# Tuning a minibinder against 5-hydroxyisourate hydrolase

The target is 5-hydroxyisourate hydrolase: MTQGYLTTHVLDTASGQPAGGMAISLYRLEGENRTKLAQVSTNTDGRTDTPILPKGECVPGTYELVFETGAYLDRIGVPAEEPRFLDHIPIRFGISDKEAHYHVPLLLSPFGFSTYRGS

The starting binder: GSYRIERNRFPIERSDPKPFLVELRRLYSERMPGVELLGYRIEPVPGDPDRVTVIATVRRRIDNQ

The two are predicted to dock like this:
């Protein structure tokens, strides 16, 4: 285990299943700069088909995942107020170990969300 | 009133049930009106030794839906 990588996973707790087809963007923050590193959609298992940050690309620093939850909810027919309460969900976190696997899932509920550092 | 029993299936990393369940209980109790977590169980994912499925049994009120 010599190269780190970043994975994510989206679970829709209201519908009781993984959130497939959700767009996710990954950014790196360096001082004043916010650089987009990737944009992918979740598969039917609510995961990305490959790590959103591939092996060998984990540079220690500050990162942010942005989940396009509003678009996902629109597609599955969840009625919305304008604007949606949870239209985009950003999760900012640090990577400090370039050799570690980081797993940052999203648990989505209608009036809240949670994350944790998984494996 | 009426209700429905559902079994929600969440495939997660094998070592993660504890942090996952802490957050799941919080979301059900605080952020999902009309839904009550009755219990859960954990199953292996066939062919994937690094994952498990948490099966949450919930009661959902359906009156006046």
């Amino acid at each position: 285990m010599t190269q780190g990588y970043l994975t994510t996973h989206v679970l829709d707790t209201a519908s009781g299943q993984p959130a497939g087809g959700m767009a996710i963007s990954l950014y790196r923050l360096e001082g004043e700069n916010r650089t987009k590193l990737a944009q992918v959609s979740t598969n039917t298992d609510g995961r990305t088909d490959t790590p959103i940050l591939p092996k060998g690309e984990c540079v220690p620093g500050t990162y942010e995942l942005v989940f396009e939850t509003g678009a996902y909810l629109d597609r599955i027919g969840v009625p919305a107020e304008e604007p949606r309460f949870l239209d985009h969900i950003p999760i900012r976190f640090g990577i400090s170990d370039k050799e570690a696997h980081y797993h940052v899932p999203l648990l989505l509920s209608p009036f809240g969300f949670s994350t944790y550092r998984g494996s | 009133g009426s209700y429905r029993i559902e079994r929600n299936r969440f495939p997660i990393e094998r070592s993660d049930p504890k942090p996952f369940l802490v957050e799941l209980r919080r979301l059900y109790s605080e952020r999902m009106p009309g839904v009550e977590l009755l219990g859960y169980r954990i199953e292996p994912v066939p062919g994937d030794p690094d994952r498990v499925t948490v099966i949450a049994t919930v009661r959902r009120r359906i009156d006046n839906q």

All structures and outcomes here come from comparing computed interfaces, and none was measured.

## 1. Pro19Phe and Phe20Ile

Would you keep a variant with Pro19Phe and Phe20Ile, or drop it? Drop it; predicted binding falls far below the starting design, our first reference. In the binder's helix, Pro19 and Phe20 both touch target Tyr116, and Phe20 also reaches target Leu11 and Leu107. The variant cannot be placed reliably, and either swap could be responsible.

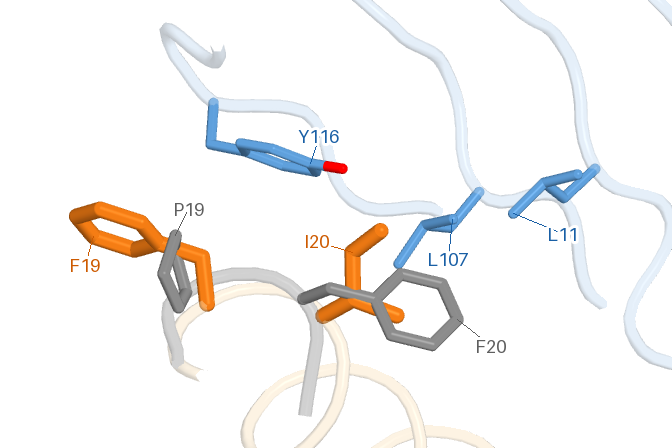
Pro19Phe and Phe20Ile, with old side chains gray, new ones orange, and target Leu11, Leu107 and Tyr116 blue. Each close-up shows one of several predicted models, with close polar atoms joined by dashes; some don't hold up in repeat predictions, and the text doesn't count them.

## 2. Pro19Ile and Arg31His

What are Pro19Ile and Arg31His likely to do to binding? Greatly enhance it, the prediction says. Ile19 still meets target Tyr116. Further along the helix, His31 keeps arginine's contacts with target Phe111 and Gly112 and adds a hydrogen bond to the Phe111 backbone. That bond may help, as may removing a helical proline. This becomes the reference.

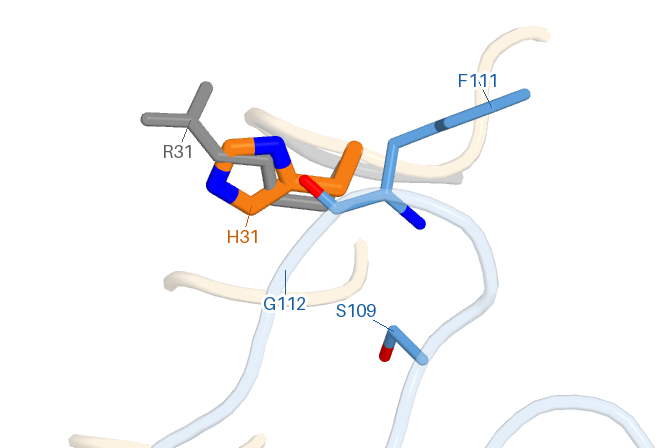
Arg31His beside target Ser109, Phe111 and Gly112.

## 3. Ile12Val and Leu27Glu

Does pairing Ile12Val with Leu27Glu improve binding, or is it a liability? It's a major predicted liability. Binder position 12 only grazes the target either way. Leu27, on the helix, lies against target Leu107, Ser109, Gly112 and Phe113. Glutamate hydrogen-bonds to target Ser109 and Ser114 but leaves Leu107, suggesting that a charge suits this partly greasy patch poorly.

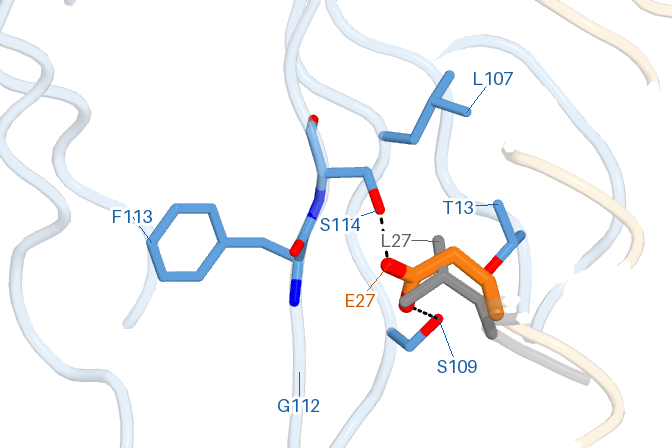
Leu27Glu near target Leu107, Ser109, Phe113 and Ser114.

## 4. Phe10Ser and Glu23Arg

Would you keep Phe10Ser with Glu23Arg? Drop them; modelled binding suffers badly, and no convincing complex emerges. Phe10, on the binder's first strand, covers target Leu11, Thr13 and Gly16, while the helix's Glu23 hydrogen-bonds to target Ser114. Losing the ring, reversing the charge or both could explain it.

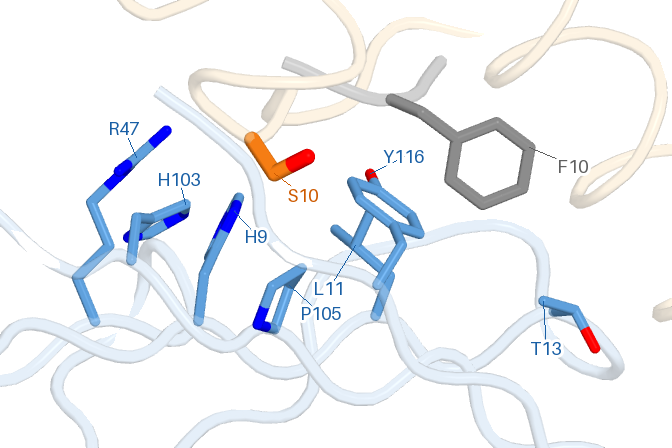
Phe10Ser overlaid on the reference pose, near target Leu11, Thr13 and Arg47.

## 5. Tyr28Phe

What's Tyr28Phe likely to do to binding? It's predicted to diminish it sharply. The helix's Tyr28 touches target Thr13, whereas phenylalanine makes no lasting contact. The binder shifts, and its Glu13 loses target His103 and Ser119. Only a hydroxyl is removed, so that group appears to help position the binder.

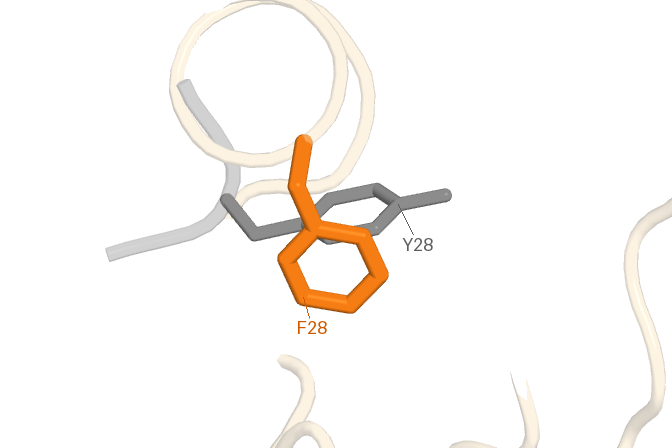
Tyr28Phe with the old binder overlaid on the new pose, and no target residue close enough to draw.

## 6. Asn8Phe

Does Asn8Phe improve binding, or is it a liability? It improves computed binding. On the first strand, Asn8 touches target Gly16, while phenylalanine also reaches Ser15, plausibly because its flat ring covers more surface. Binder Tyr28 also gains a hydrogen bond to the backbone of target Thr13. Phe8 joins the reference.

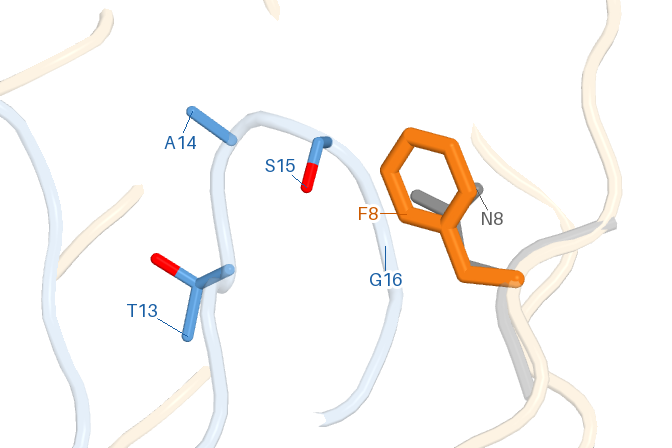
Asn8Phe beside target Ser15 and Gly16.

## 7. Phe10Val and Leu24Lys

Keep Phe10Val and Leu24Lys, or drop them? Drop them; predicted binding suffers heavily, with no dependable placement. The strand's Phe10 and the helix's Leu24 both rest on target Thr13. Shrinking one and charging the other probably disrupts this shared nonpolar surface.

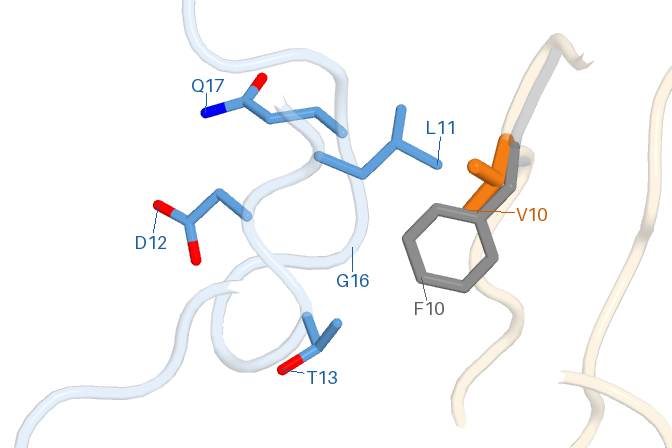
Phe10Val overlaid on the reference pose, near target Leu11, Thr13 and Gly16.

## 8. Phe8Leu, Ile12Val, Arg26Glu and Tyr28Gln

What are Phe8Leu, Ile12Val, Arg26Glu and Tyr28Gln likely to do? Greatly diminish modelled binding. The binder gives up the rings that meet target Thr13, Ser15 and Gly16, and the arginine that hydrogen-bonds to target Ser114. Its position becomes uncertain, and no single swap can be blamed.

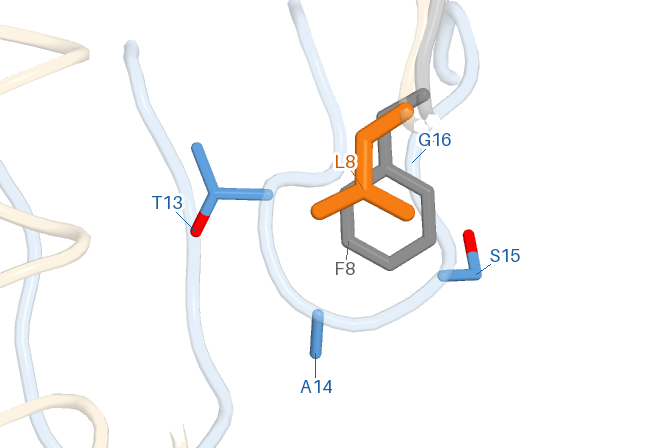
Phe8Leu overlaid on the reference pose, near target Ser15 and Gly16.

## 9. Gly1Ser, Phe8Tyr, Ile12Val and Ile19Pro

Do Gly1Ser, Phe8Tyr, Ile12Val and Ile19Pro improve binding, or are they a liability? They're a predicted liability. Binder position 1 stays off the target, 12 still grazes it, and 19 still meets target Tyr116. However, binder Tyr8 loses target Ser15, and binder Glu13 loses its hydrogen bond to target His103. Either loss may contribute.

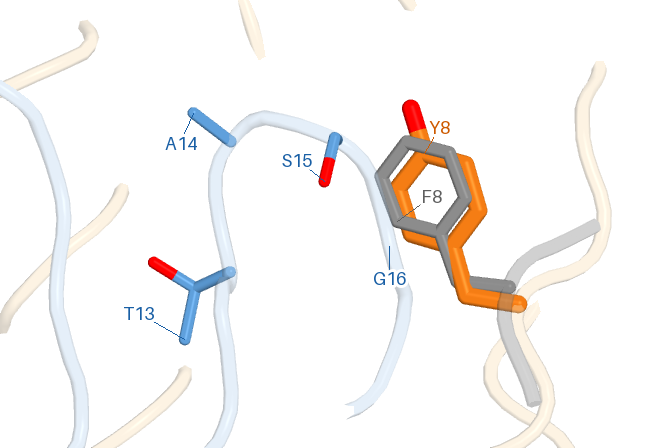
Phe8Tyr near target Ser15 and Gly16.

## 10. Leu27Ile

Would you keep Leu27Ile or drop it? Either way; predicted binding hardly shifts. Isoleucine retains target Leu107 and Ser114 while letting go of Gly112 and Phe113, so a similarly sized hydrophobic side chain seems sufficient. The reference keeps Leu27.

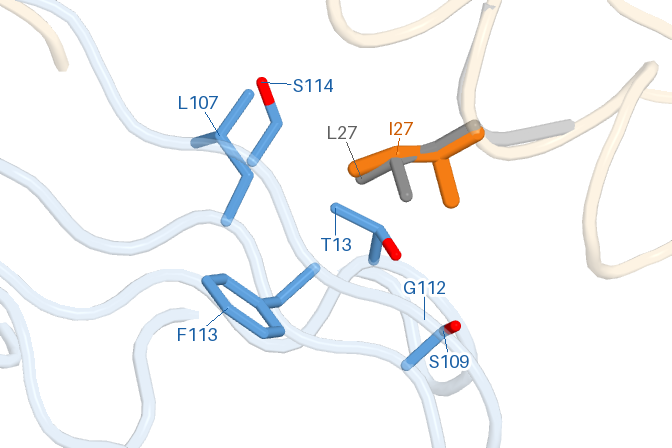
Leu27Ile near target Leu107, Gly112, Phe113 and Ser114.

## 11. Ile19Val and Phe20Trp

What are Ile19Val and Phe20Trp likely to do to binding? They're expected to diminish it severely, and no clear binding mode appears. Valine shortens the side chain facing target Tyr116, while tryptophan may be too bulky for phenylalanine's place against target Leu11 and Leu107.

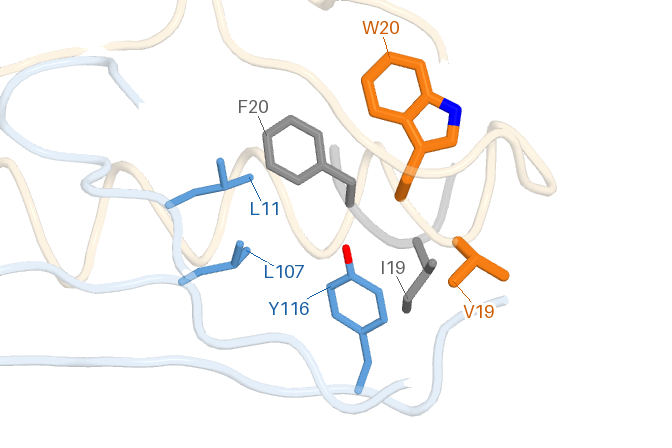
Ile19Val and Phe20Trp overlaid on the reference pose, near target Leu11, Leu107 and Tyr116.

## 12. Tyr28Ile

Is Tyr28Ile an improvement or a liability? It's a large liability for computed binding, leaving the binder's placement unresolved. Tyrosine both rests on target Thr13 and hydrogen-bonds to its backbone. Isoleucine has no hydroxyl and presumably lacks the reach.

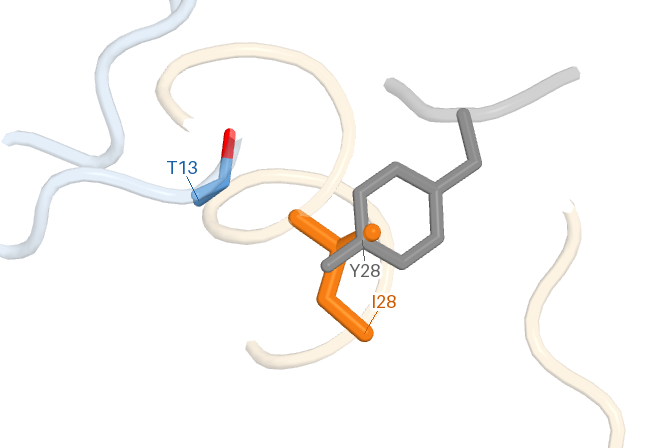
Tyr28Ile overlaid on the reference pose, near target Thr13.

## 13. Phe8Tyr, Lys18Asp, Ile19Pro and His31Lys

Would you keep Phe8Tyr, Lys18Asp, Ile19Pro and His31Lys? Drop them; predicted binding suffers greatly. Binder positions 8, 19 and 31 keep their target partners, and 18 has no persistent contact before or after. The contacts don't explain this loss.

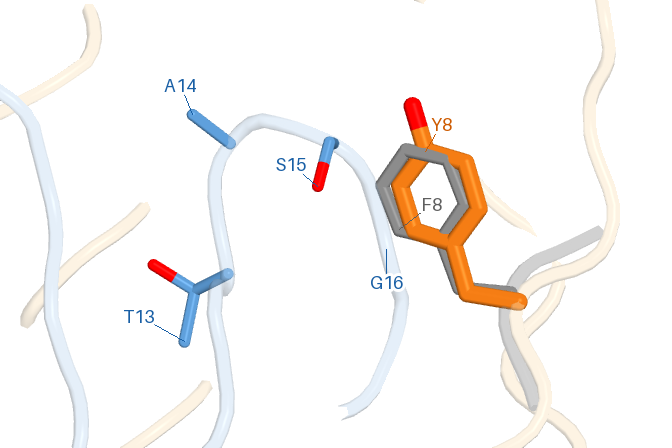
Phe8Tyr beside target Ser15 and Gly16.

## 14. Arg26Leu and Tyr28Asn

What are Arg26Leu and Tyr28Asn likely to do? Sharply diminish predicted binding, with no trustworthy complex. The original helix residues hydrogen-bond to target Ser114 and the Thr13 backbone, respectively. Leucine's side chain cannot make such a bond, and asparagine may be too short.

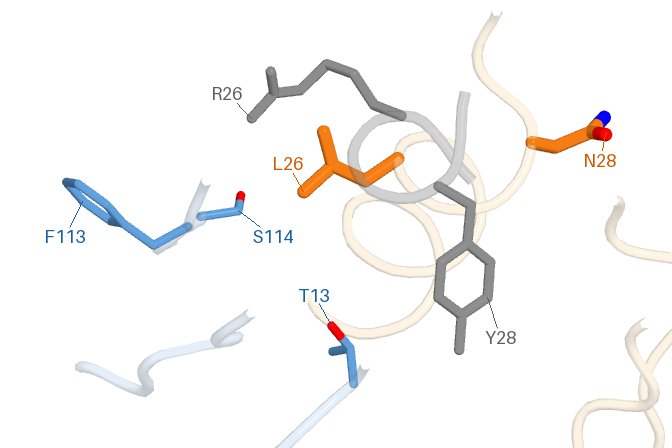
Arg26Leu and Tyr28Asn overlaid on the reference pose, near target Thr13, Phe113 and Ser114.

## 15. Ile12Lys, Phe20Tyr, Tyr28Phe and Arg51Val

Do Ile12Lys, Phe20Tyr, Tyr28Phe and Arg51Val help, or are they a liability? They're a severe predicted liability, and the binder finds no reliable position. Replacing Arg51 on its third strand should ease repulsion from target Arg47, but lysine puts another positive charge nearby. The variant also brings a hydroxyl toward target Leu11 and Leu107 and repeats the costly Tyr28Phe.

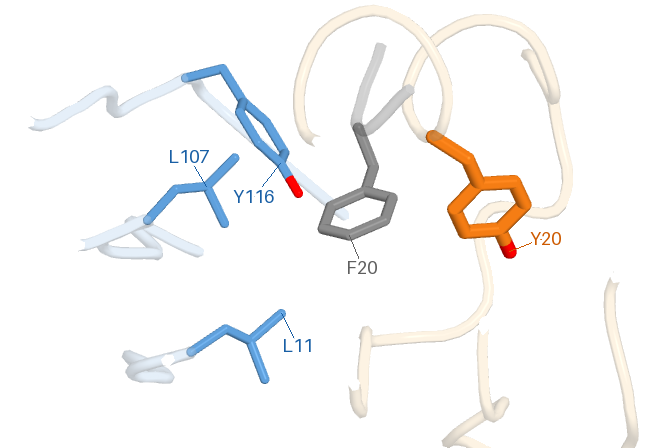
Phe20Tyr overlaid on the reference pose, near target Leu11, Leu107 and Tyr116.

## 16. Phe8Met and Ile12Pro

Keep Phe8Met and Ile12Pro, or drop them? Drop them; modelled binding suffers badly. Methionine retains target Ser15 and Gly16, and proline gains a backbone hydrogen bond to target Arg47. But binder Glu13 loses its salt bridge to that arginine, perhaps because proline distorts the strand.

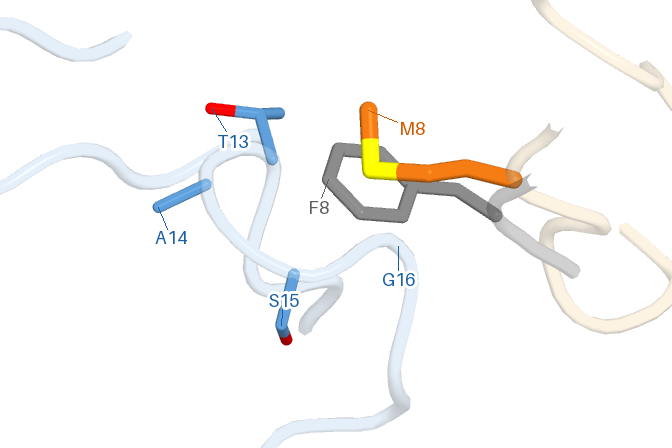
Phe8Met beside target Ser15 and Gly16.

## 17. Pro11Thr, Ser15Asn, Leu27Ile and Leu37Met

What are Pro11Thr, Ser15Asn, Leu27Ile and Leu37Met likely to do? Enhance predicted binding. On the first strand, position 11 trades contact with target Pro18 for a backbone hydrogen bond to target Arg47. Loop position 15 still only brushes target Ser119, binder position 37 stays off the interface, and Leu27Ile alone is neutral. Pro11Thr is thus a plausible contributor, though it isn't tested alone. All four swaps enter the reference.

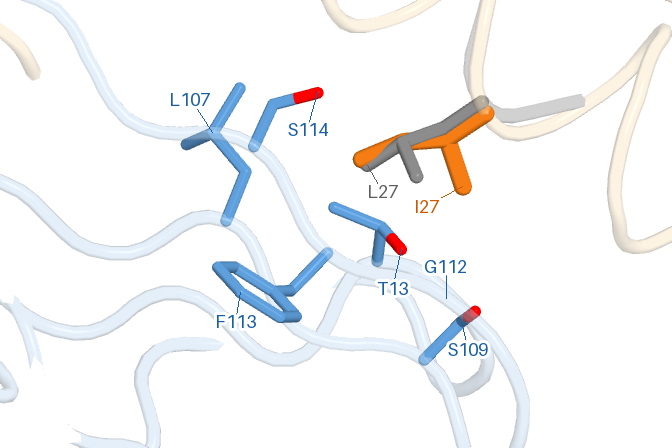
Leu27Ile beside target Leu107, Phe113 and Ser114.

## 18. Tyr28Leu and Arg51Gln

Do Tyr28Leu and Arg51Gln improve binding, or are they a liability? They're a major computed liability, with no credible docking. Glutamine removes a like charge beside target Arg47, but any benefit may be outweighed by losing tyrosine's hydrogen bond to target Thr13.

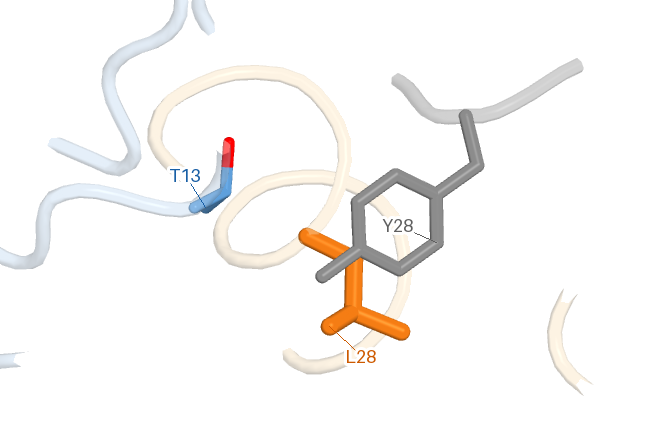
Tyr28Leu overlaid on the reference pose, near target Thr13.

## What this target wants

Variant 17 is the best overall, with far better predicted binding than the start. It carries Asn8Phe, Pro11Thr, Ser15Asn, Pro19Ile, Leu27Ile, Arg31His and Leu37Met.

Its sequence: GSYRIERFRFTIERNDPKIFLVELRRIYSEHMPGVEMLGYRIEPVPGDPDRVTVIATVRRRIDNQ

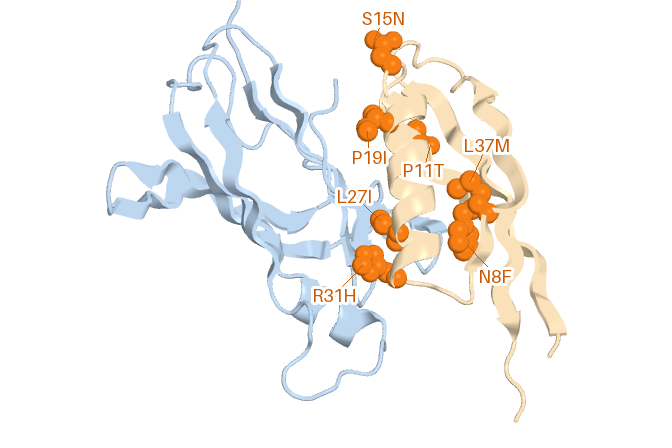
The final complex, with the target pale blue, the binder pale orange and side chains that differ from the start as orange spheres.

On the binder's first strand, the predictions favor phenylalanine at 8, over target Ser15 and Gly16, and at 10, against target Leu11 and Thr13. Beside them, the backbone of binder Thr11 and the acidic Glu13 engage target Arg47.

On the helix, the clearest preference is tyrosine at 28, which bonds to the backbone of target Thr13. Favored designs also place hydrophobic Ile19 against target Tyr116, Leu24 against target Thr13, and Phe20 plus leucine or isoleucine at 27 against target Leu107. Polar residues add hydrogen bonds: Asp16 to target Ser119, Glu23 and Arg26 to target Ser114, and His31 to the backbone of target Phe111.

The predictions argue most directly against replacing binder Tyr28, even with phenylalanine. They also disfavor shrinking Phe10, replacing Phe20, charging positions 24 or 27, and putting proline at 12 or 19, although those warnings rest on variants with several swaps.